A site that mixes helix with loop asks a binder to solve several chemical problems at once. On the target here, a Costars domain-containing protein, nonpolar side chains lie among arginines, glutamines and threonines, and any polar group that a binder covers must be compensated for the water it loses. The binder is an antibody Fv. Its structures and changes in binding are all computed, not measured in the laboratory.

Target sequence: MGWRPRGVKRHRSFTPLSLAPAPTTGTPASAMNVEKEVDQLVTEIRRIGAQQGDKFGVSFGTLFDDERCQDIFEAIMGTLRAAKRQKKIEYPGQLLLKGTHDTVFIELLV

Starting design: VH: QVQLVQSGAEVKKPGASVKVSCKASGYTSTDYLTNWMRQAPGQGLEWMGWILSHNGDTTYADKFQGRVTFTLDTSISTAYMELSRLRSDDTAVYYCARVPLGFDVPDEIKEIWGQGTLVTVSS VL: DVVMTQSPLSLPVTLGQPASISCRSSQSLLNSSGLNFLHWYLQKPGQSPQLLIYLNSKRASGVPDRFSGSGSGTDFTLKISRVEAEDVGVYYCMQDYKSPPTFGQGTKLEIK

Computed backbone of the complex, before any changes:
């Protein structure tokens, strides 16, 4: 999937940016959102995933391209890293990039 | 369209600190990662770490842990790298490179590099 | 840390001739899905590095098809089928399978 004019165009940019606060680090609301997003990530992987051998999970490309996931997650790579640190998912490498890592399998551990 | 412009060259004495800025201009995602690398004269590339734009999460290479700090000022689309207790072997060109992570960026734009900042450490 | 070792370090090539650069990693870069987390960068004179090949075999956007990557696991090769003047620069392999990401020491390609 190259440039995404149809499935994702303007849709995230319609968040009321005029109401968006200046970014802040370490606020309680930001920490709560990350934890809720990790829990939601597990739910969404269960929804769109499939069994592959003895593992259950989803490819990064499938997760990234899912329209519901695009509405839910503000920063999906951050959510994936948090979920990996919490041992809720497993995938190789430090970063997953759309286009490059679309076929990488994200295993659900929980 | 998207450019990363780094601050100018610096000359420092051993023991000092340096803070290199990396400002993005043009179309920018709100979700990206900034890598920091350096390249000593006549040498190869060395990864220093990264910082996520969304939450400021950092990862530092072990070699630099305790001496390097990455920060962001998202209001001016600028990332900073500060390296403290400089030594002569910290003389290098320092690079930032941005990797877009959001859903709204073109696949064909994977990495954008700044022009580099020469930091010279000499007594 | 995963050590990346390139050879040769200096590669003089006659214009129009093929070139081959070797990269060896101290650990396997092959994952369970058959992907090799090995990438190639080119740093042209006076420029920042740019991505050339990713996941060993995939060309970045705008990279000509005379560039190709091969190999697997711990041994990788970048090939240029016909060297052009614009190919001059330093080539780096890089792995991001294990933290930290690490680069090879570079191969300087020159036209002789």
């Amino acid at each position: 999937m190259g440039w995404r004019p149809r499935g994702v165009k303007r849709h995230r940019s319609f968040t009321p940016l005029s109401l968006a606060p200046a970014p802040t680090t370490g606020t309680p609301a930001s920490a709560m959102n990350v934890e809720k997003e990790v829990d939601q990530l597990v739910t969404e992987i269960r929804r769109i995933g499939a069994q592959q051998g003895d593992k259950f999970g989803v490819s990064f490309g499938t997760l990234f391209d899912d329209e519901r996931c695009q509405d839910i997650f503000e920063a999906i790579m951050g959510t994936l890293r948090a979920a990996k640190r919490q041992k809720k998912i497993e995938y190789p490498g430090q970063l997953l990039l759309k286009g490059t890592h679309d076929t990488v399998f994200i295993e659900l551990l929980v | 369209q998207v450019q990363l412009v780094q601050s100018g060259a610096e000359v420092k004495k051993p023991g000092a600190s340096v803070k290199v800025s990396c400002k993005a201009s043009g179309y920018t995602s709100t979700d990206y990662l900034t890598n920091w690398m350096r390249q000593a004269p006549g040498q190869g590339l060395e990864w220093m770490g990264w910082i996520l734009s969304h939450n400021g999460d950092t990862t530092y290479a072990d070699k630099f842990q305790g001496r390097v700090t990455f920060t962001l000022d998202t209001s001016i689309s600028t990332a900073y790298m500060e390296l403290s207790r400089l030594r002569s072997d910290d003389t290098a060109v320092y690079y930032c490179a941005r990797v877009p992570l959001g859903f709204d960026v073109p696949d064909e734009i994977k990495e954008i590099w700044g022009q580099g900042t020469l930091v010279t450490v000499s007594s | 840390d995963v050590v990346m070792t390139q050879s040769p370090l200096s590669l003089p090539v006659t214009l129009g001739q093929p070139a081959s650069i070797s990269c060896r990693s101290s650990q396997s870069l092959l994952n369970s899905s058959g992907l090799n987390f090995l990438h190639w960068y080119l740093q042209k004179p006076g420029q920042s590095p740019q991505l050339l090949i990713y996941l060993n075999s995939k060309r970045a956007s705008g990279v000509p098809d005379r560039f190709s990557g091969s190999g697997s696991g711990t041994d990788f090769t970048l090939k240029i089928s016909r060297v052009e003047a614009e190919d001059v620069g330093v080539y780096y392999c890089m792995q991001d399978y294990k933290s930290p990401p690490t680069f090879g020491q570079g191969t300087k390609l020159e036209i002789k």

The prefixes H: and L: mark the antibody's heavy and light chains, and residues without a prefix belong to the target. Numbering is sequential along each chain. Each round modifies the best design so far, called the reference, and is judged against it.

Round 1 changes H:aspartate 31 to glycine and H:leucine 33 to tyrosine. Both lie in CDR-H1, where the aspartate rests against Ala75 and the leucine against Leu95. Bearing these replacements, the binder is predicted to bind less strongly. It cannot be placed reliably on the target, so its contacts are unknown. Glycine removes a side chain and tyrosine may crowd a nonpolar contact, and either could account for the loss.

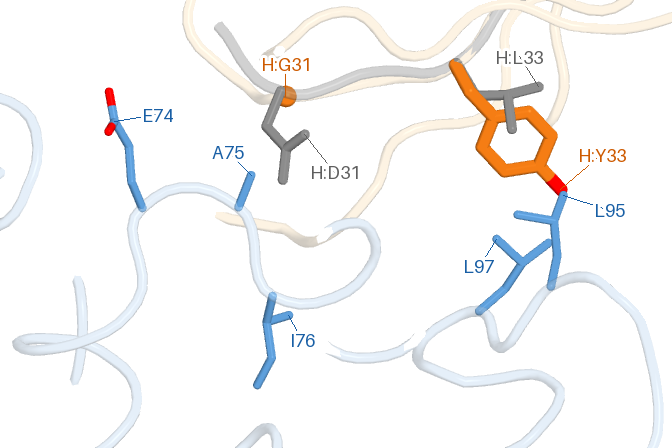
H:aspartate 31 to glycine and H:leucine 33 to tyrosine, overlaid on the reference pose near Ala75 and Leu95, with old side chains gray, new ones orange and target residues blue. These views use one predicted model apiece and draw its polar contacts as dashes; the discussion ignores those that don't recur across predictions.

Round 2 changes H:histidine 54 to tyrosine in CDR-H2 and L:serine 99 to alanine in CDR-L3. The histidine touches Ala75, and the serine touches Gln94. The predicted effect is a looser hold on the target. No dependable pose emerges, and the cost may lie in the larger ring, the missing serine hydroxyl or both.

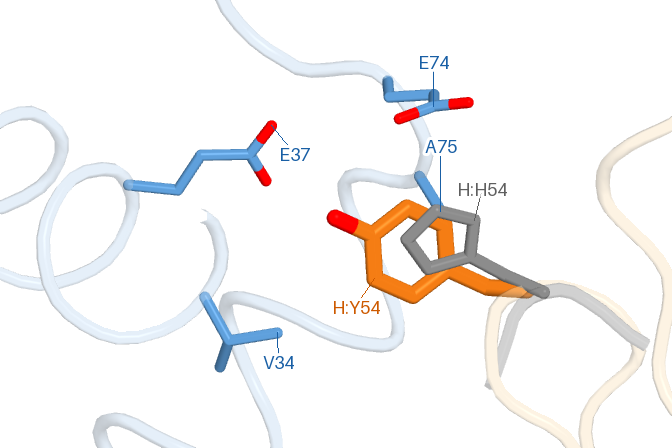
H:histidine 54 to tyrosine, overlaid on the reference pose near Glu74 and Ala75.

Round 3 changes L:tyrosine 97 to phenylalanine, at a CDR-L3 position that lies against Pro92. Introduced into the reference, the replacement produces essentially no net change in computed binding, and tyrosine stays. The phenylalanine still meets Pro92, and its backbone hydrogen-bonds to that of Gly93. Neither interaction needs a hydroxyl, which probably explains the tolerance.

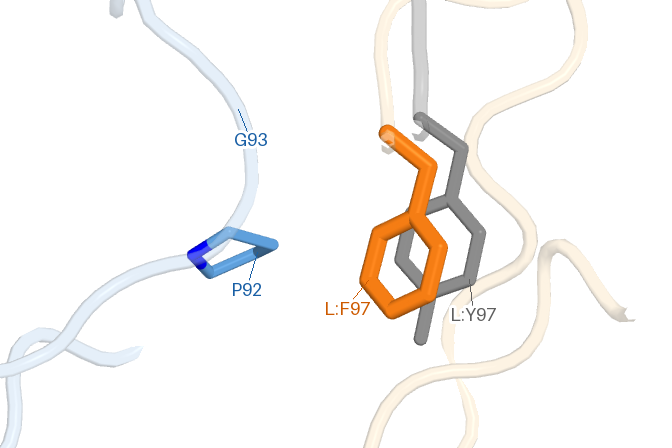
L:tyrosine 97 to phenylalanine, beside Pro92 and Gly93.

Round 4 changes H:phenylalanine 103 to tyrosine in CDR-H3. The original ring sits against Ile76 and the helical residues Phe64 and Gln70. With the reference as the baseline, this lowers predicted affinity, so the starting design stands. The variant's placement is uncertain, but the added hydroxyl may be held where it sheds water without finding a partner.

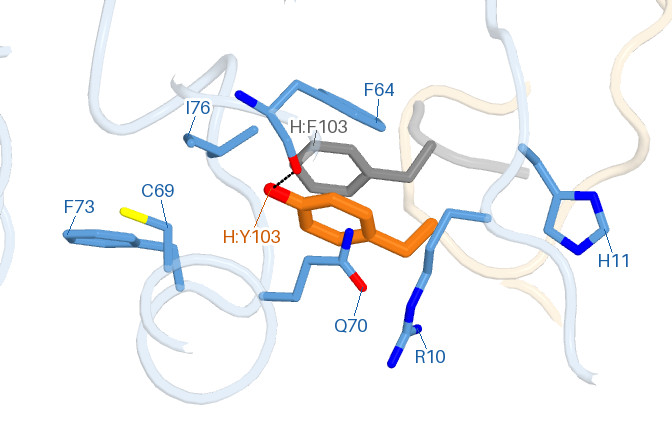
H:phenylalanine 103 to tyrosine, with Phe64, Gln70, Phe73 and Ile76.

Round 5 changes H:glycine 56 to aspartate and H:phenylalanine 103 to arginine. The glycine, in CDR-H2, has no lasting contact, while the phenylalanine meets Phe64, Gln70 and Ile76. With both replacements, the binder is predicted to bind more strongly, and it becomes the reference. In the shifted pose, H:Arg103 lies against Phe64 and Gln70 and hydrogen-bonds to the backbone of Phe64 and Phe73. H:Asp56 only grazes Ser30. Arginine seems the likelier contributor, since its flexible stem can preserve packing while its tip donates hydrogen bonds to carbonyl oxygens, but the pairing leaves the credit unsettled.

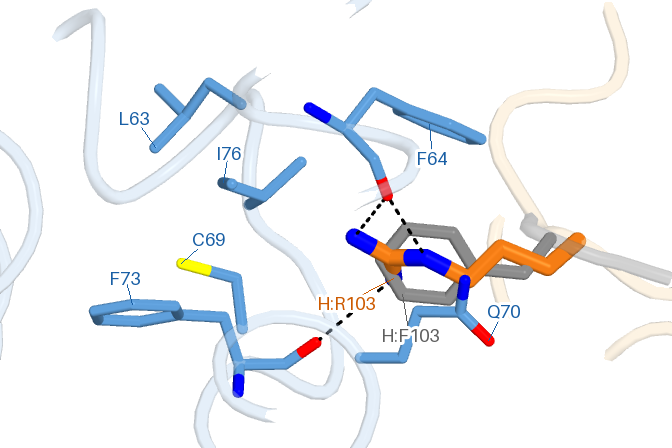
H:phenylalanine 103 to arginine, with the earlier binder overlaid on the new pose near Phe64, Gln70 and Phe73.

Round 6 changes H:histidine 54 to glutamate and H:aspartate 104 to histidine. The former contacts Ala75, and the latter, in CDR-H3, contacts Trp3. The modelled hold on the target loosens, and no reliable structure shows why. Glutamate could be repelled by nearby Glu74, although disturbing the neighbor of H:Arg103 is also a plausible cause.

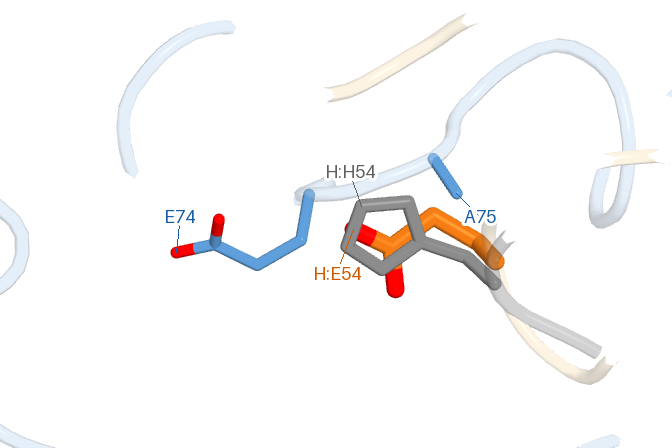
H:histidine 54 to glutamate, overlaid on the reference pose beside Glu74 and Ala75.

Round 7 changes H:arginine 103 to aspartate, replacing the side chain that touches Gln70 and bonds to the backbone of Phe64 and Phe73. Placed in the reference, it produces a large loss in predicted binding. The pose is unresolved, but chemistry suggests a reason. Aspartate is short, offers little packing surface and presents negatively charged oxygens where the target's carbonyls call for a donor.

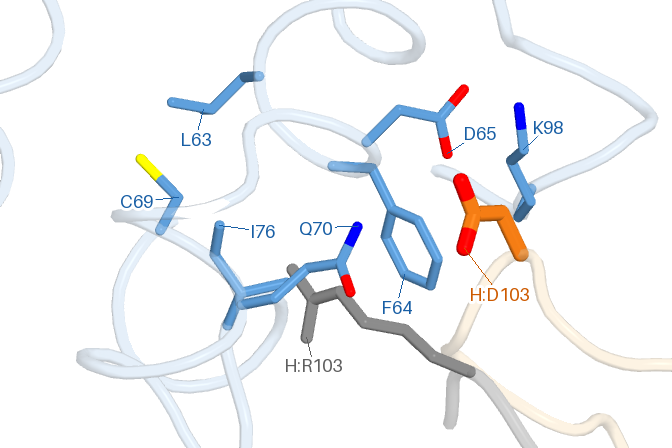
H:arginine 103 to aspartate, overlaid on the reference pose near Phe64, Asp65 and Gln70.

Round 8 changes L:phenylalanine 37 to serine in CDR-L1 and L:aspartate 96 to asparagine in CDR-L3. The ring covers Pro92 and His101, whereas the aspartate only brushes Gly93 and Gln94. Relative to the reference, the pair lowers expected affinity. The binder shifts, and neither new residue keeps a steady contact. Losing the aromatic surface against these loop residues is the simplest explanation, though the asparagine may contribute.

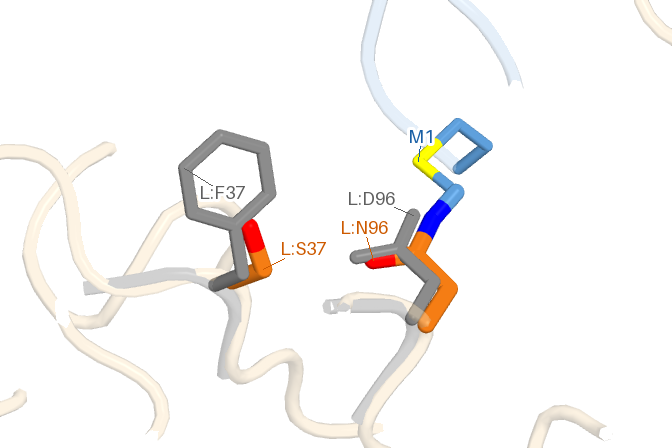
L:phenylalanine 37 to serine and L:aspartate 96 to asparagine, with the earlier binder overlaid on the new pose and the target's Met1 drawn.

Round 9 changes L:leucine 55 to asparagine and L:aspartate 96 to threonine. The leucine, in CDR-L2, leans on Thr100 and His101, and the aspartate lightly touches Gly93 and Gln94. So altered, the binder is predicted to bind less strongly, and its position is poorly defined. Asparagine is close to leucine in size but costlier to bury, which may matter here. Its effect cannot be separated from that of the threonine.

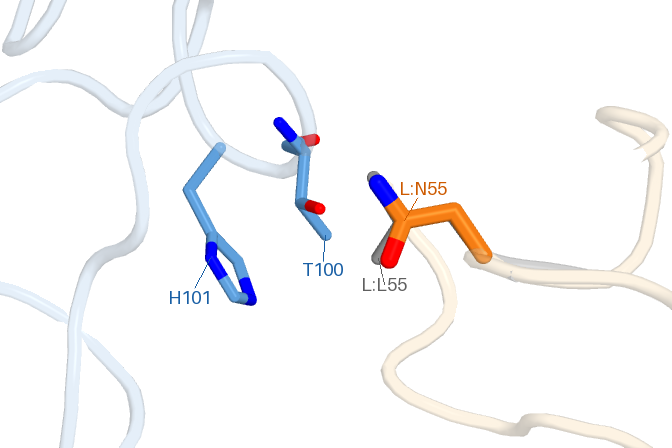
L:leucine 55 to asparagine, overlaid on the reference pose beside Thr100 and His101.

Round 10 changes H:aspartate 57 to tyrosine and L:serine 99 to histidine. The aspartate, in CDR-H2, forms a salt bridge with the helical Arg81, while the serine just reaches Gln94. The computed hold becomes much looser, with no trustworthy pose. Tyrosine cannot supply the negative charge that pairs with the arginine, a likely source of the loss, and histidine may add crowding near Gln94.

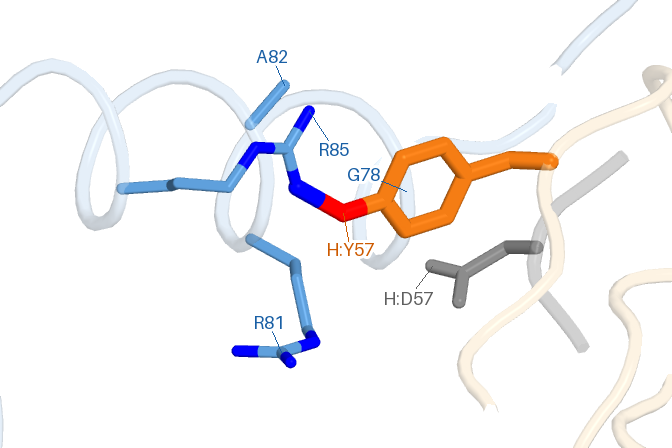
H:aspartate 57 to tyrosine, with Gly78, Arg81, Ala82 and Arg85.

Round 11 changes L:serine 32 to threonine, at a CDR-L1 position with no persistent target contact. Introduced into the reference, it leaves predicted binding about the same and is not kept. The pose moves, but the threonine also stays out of steady contact, so its extra methyl group probably has little to act on.

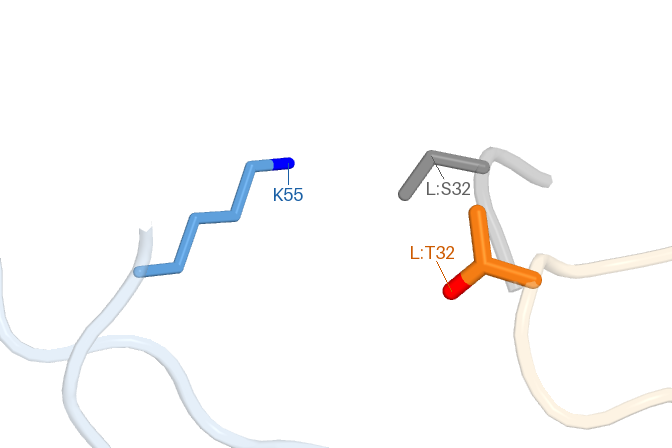
L:serine 32 to threonine, shown with the target's Lys55.

Round 12 changes H:arginine 103 to proline and L:aspartate 96 to glutamate. The arginine engages Phe64, Gln70 and Phe73, and the aspartate skims Gly93 and Gln94. Against the reference, these replacements sharply lower predicted affinity, and the variant has no well-defined placement. Proline cannot donate the arginine's hydrogen bonds and may distort CDR-H3. The size of the loss echoes round 7, although the glutamate may share responsibility.

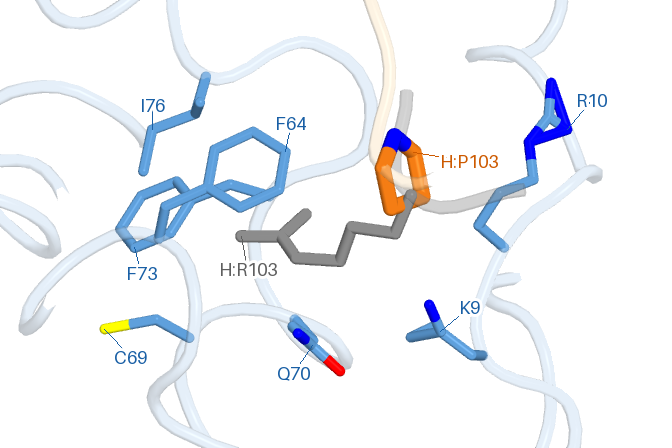
H:arginine 103 to proline, with Phe64, Gln70, Phe73 and Ile76.

Round 13 changes L:asparagine 31 to aspartate, at a CDR-L1 position resting on Pro92. Bearing this single replacement, the binder is predicted to bind far more strongly, and it becomes the reference. The aspartate still rests on Pro92, so the local contact does not explain the gain. The pose shifts, however: L:Ser33 gains a hydrogen bond to Thr103, and H:Ile109 now meets Leu97 and Thr100. Exchanging an amide for a carboxylate of similar shape may favor a loop arrangement that seats the antibody better.

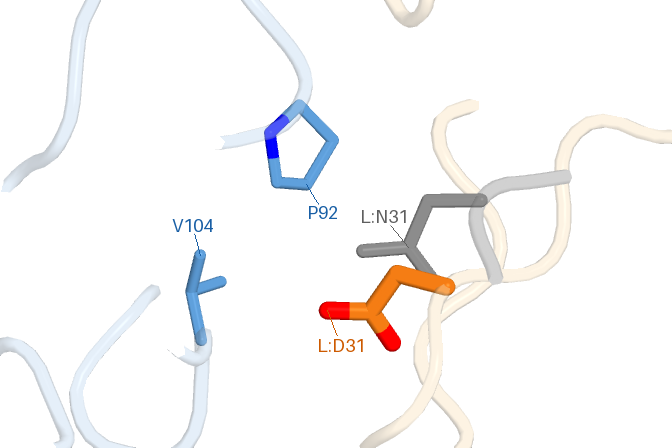
L:asparagine 31 to aspartate, beside Pro92 and Val104.

Round 14 changes L:leucine 35 to isoleucine and L:serine 99 to alanine. The leucine, in CDR-L1, makes glancing contact with Thr100, His101, Thr103 and Val104, and in this reference the serine hydrogen-bonds to Gln94. The predicted hold is looser. The isoleucine settles against Val104 and the alanine scarcely reaches Gln94. As the binder moves, L:Asp96 gains a backbone hydrogen bond with Gln94, but the contacts acquired in round 13 disappear. Either the altered branching or the lost hydroxyl could have unsettled that arrangement.

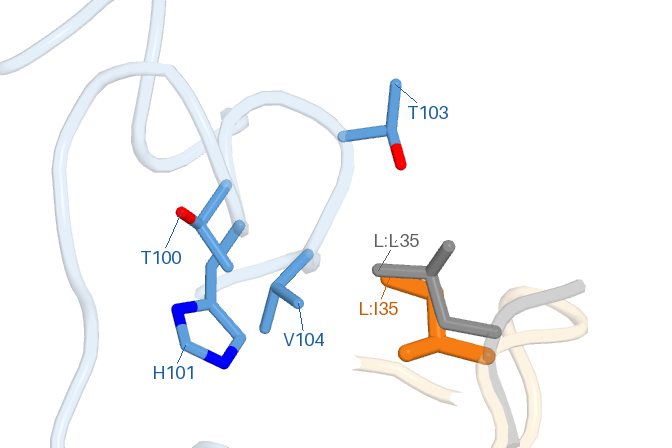
L:leucine 35 to isoleucine, with Thr100, His101, Thr103 and Val104.

Round 15 changes H:threonine 30 to tyrosine in CDR-H1 and H:leucine 101 to phenylalanine in CDR-H3. The threonine has no stable contact, while the leucine lies against Met77 and Leu95. Introduced into the reference, the pair produces a gain in predicted binding and is kept. H:Tyr30 makes no steady contact either, and H:Phe101 rests on Leu95, joined there by H:Leu33 as the pose adjusts. Contacts of H:Trp50 with Gln94, H:Leu52 with Arg81 and H:Ile109 with Leu97 are lost. Better enclosure of Leu95 may outweigh these losses, though an indirect effect of the tyrosine remains possible.

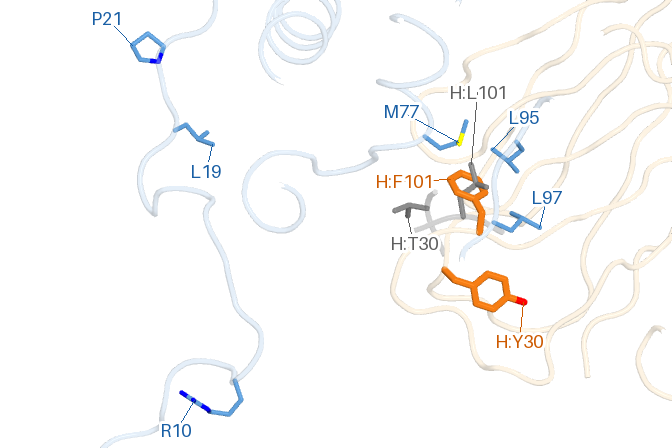
H:leucine 101 to phenylalanine and H:threonine 30 to tyrosine, with Met77, Leu95 and Leu97.

The design from round 15 is the best overall, with a confidently modelled interface and far stronger predicted binding than the start. It carries H:Tyr30, H:Asp56, H:Phe101, H:Arg103 and L:Asp31.

Final design: VH: QVQLVQSGAEVKKPGASVKVSCKASGYTSYDYLTNWMRQAPGQGLEWMGWILSHNDDTTYADKFQGRVTFTLDTSISTAYMELSRLRSDDTAVYYCARVPFGRDVPDEIKEIWGQGTLVTVSS VL: DVVMTQSPLSLPVTLGQPASISCRSSQSLLDSSGLNFLHWYLQKPGQSPQLLIYLNSKRASGVPDRFSGSGSGTDFTLKISRVEAEDVGVYYCMQDYKSPPTFGQGTKLEIK

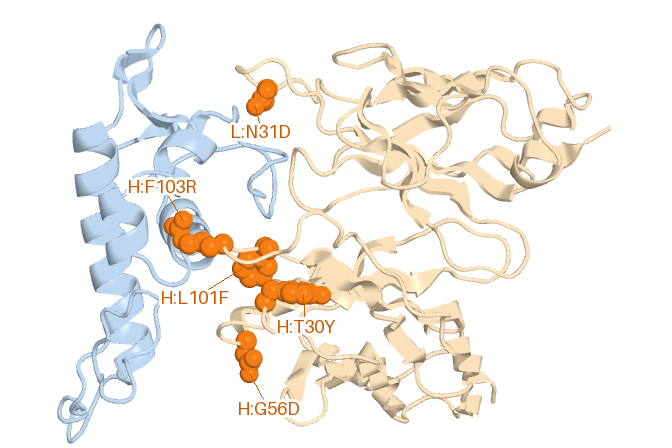
The whole final complex, with the target pale blue, the binder pale orange and side chains that differ from the start as orange spheres.

On the target's helices, the predictions favor complementary polar groups supported by packing. H:Arg103 supplies a long hydrogen-bond donor that reaches the Phe64 backbone while lying against Phe64 and Gln70. H:Asp57 supplies a carboxylate for Arg81 and Arg85, and Arg81 also hydrogen-bonds with H:Thr59 and rests against H:Trp50.

On the target's loops, they favor mostly rings and nonpolar side chains: H:Leu33 and H:Phe101 at Leu95, H:His54 at Ala75, L:Phe37 and L:Tyr97 at Pro92, and L:Leu55 and the framework residue L:Tyr54 at Thr100. The hydroxyl of L:Tyr97 appears dispensable. L:Asp31 is strongly preferred to asparagine, and it comes with a hydrogen bond from L:Ser33 to Thr103.

The predictions argue most directly against aspartate or tyrosine at H:103. Less certainly, because the replacements come in pairs, they also disfavor proline there, removing the charge of H:Asp57, replacing H:His54, L:Asp96 or L:Ser99, and trading the nonpolar surfaces of L:Phe37 and L:Leu55 for small polar groups.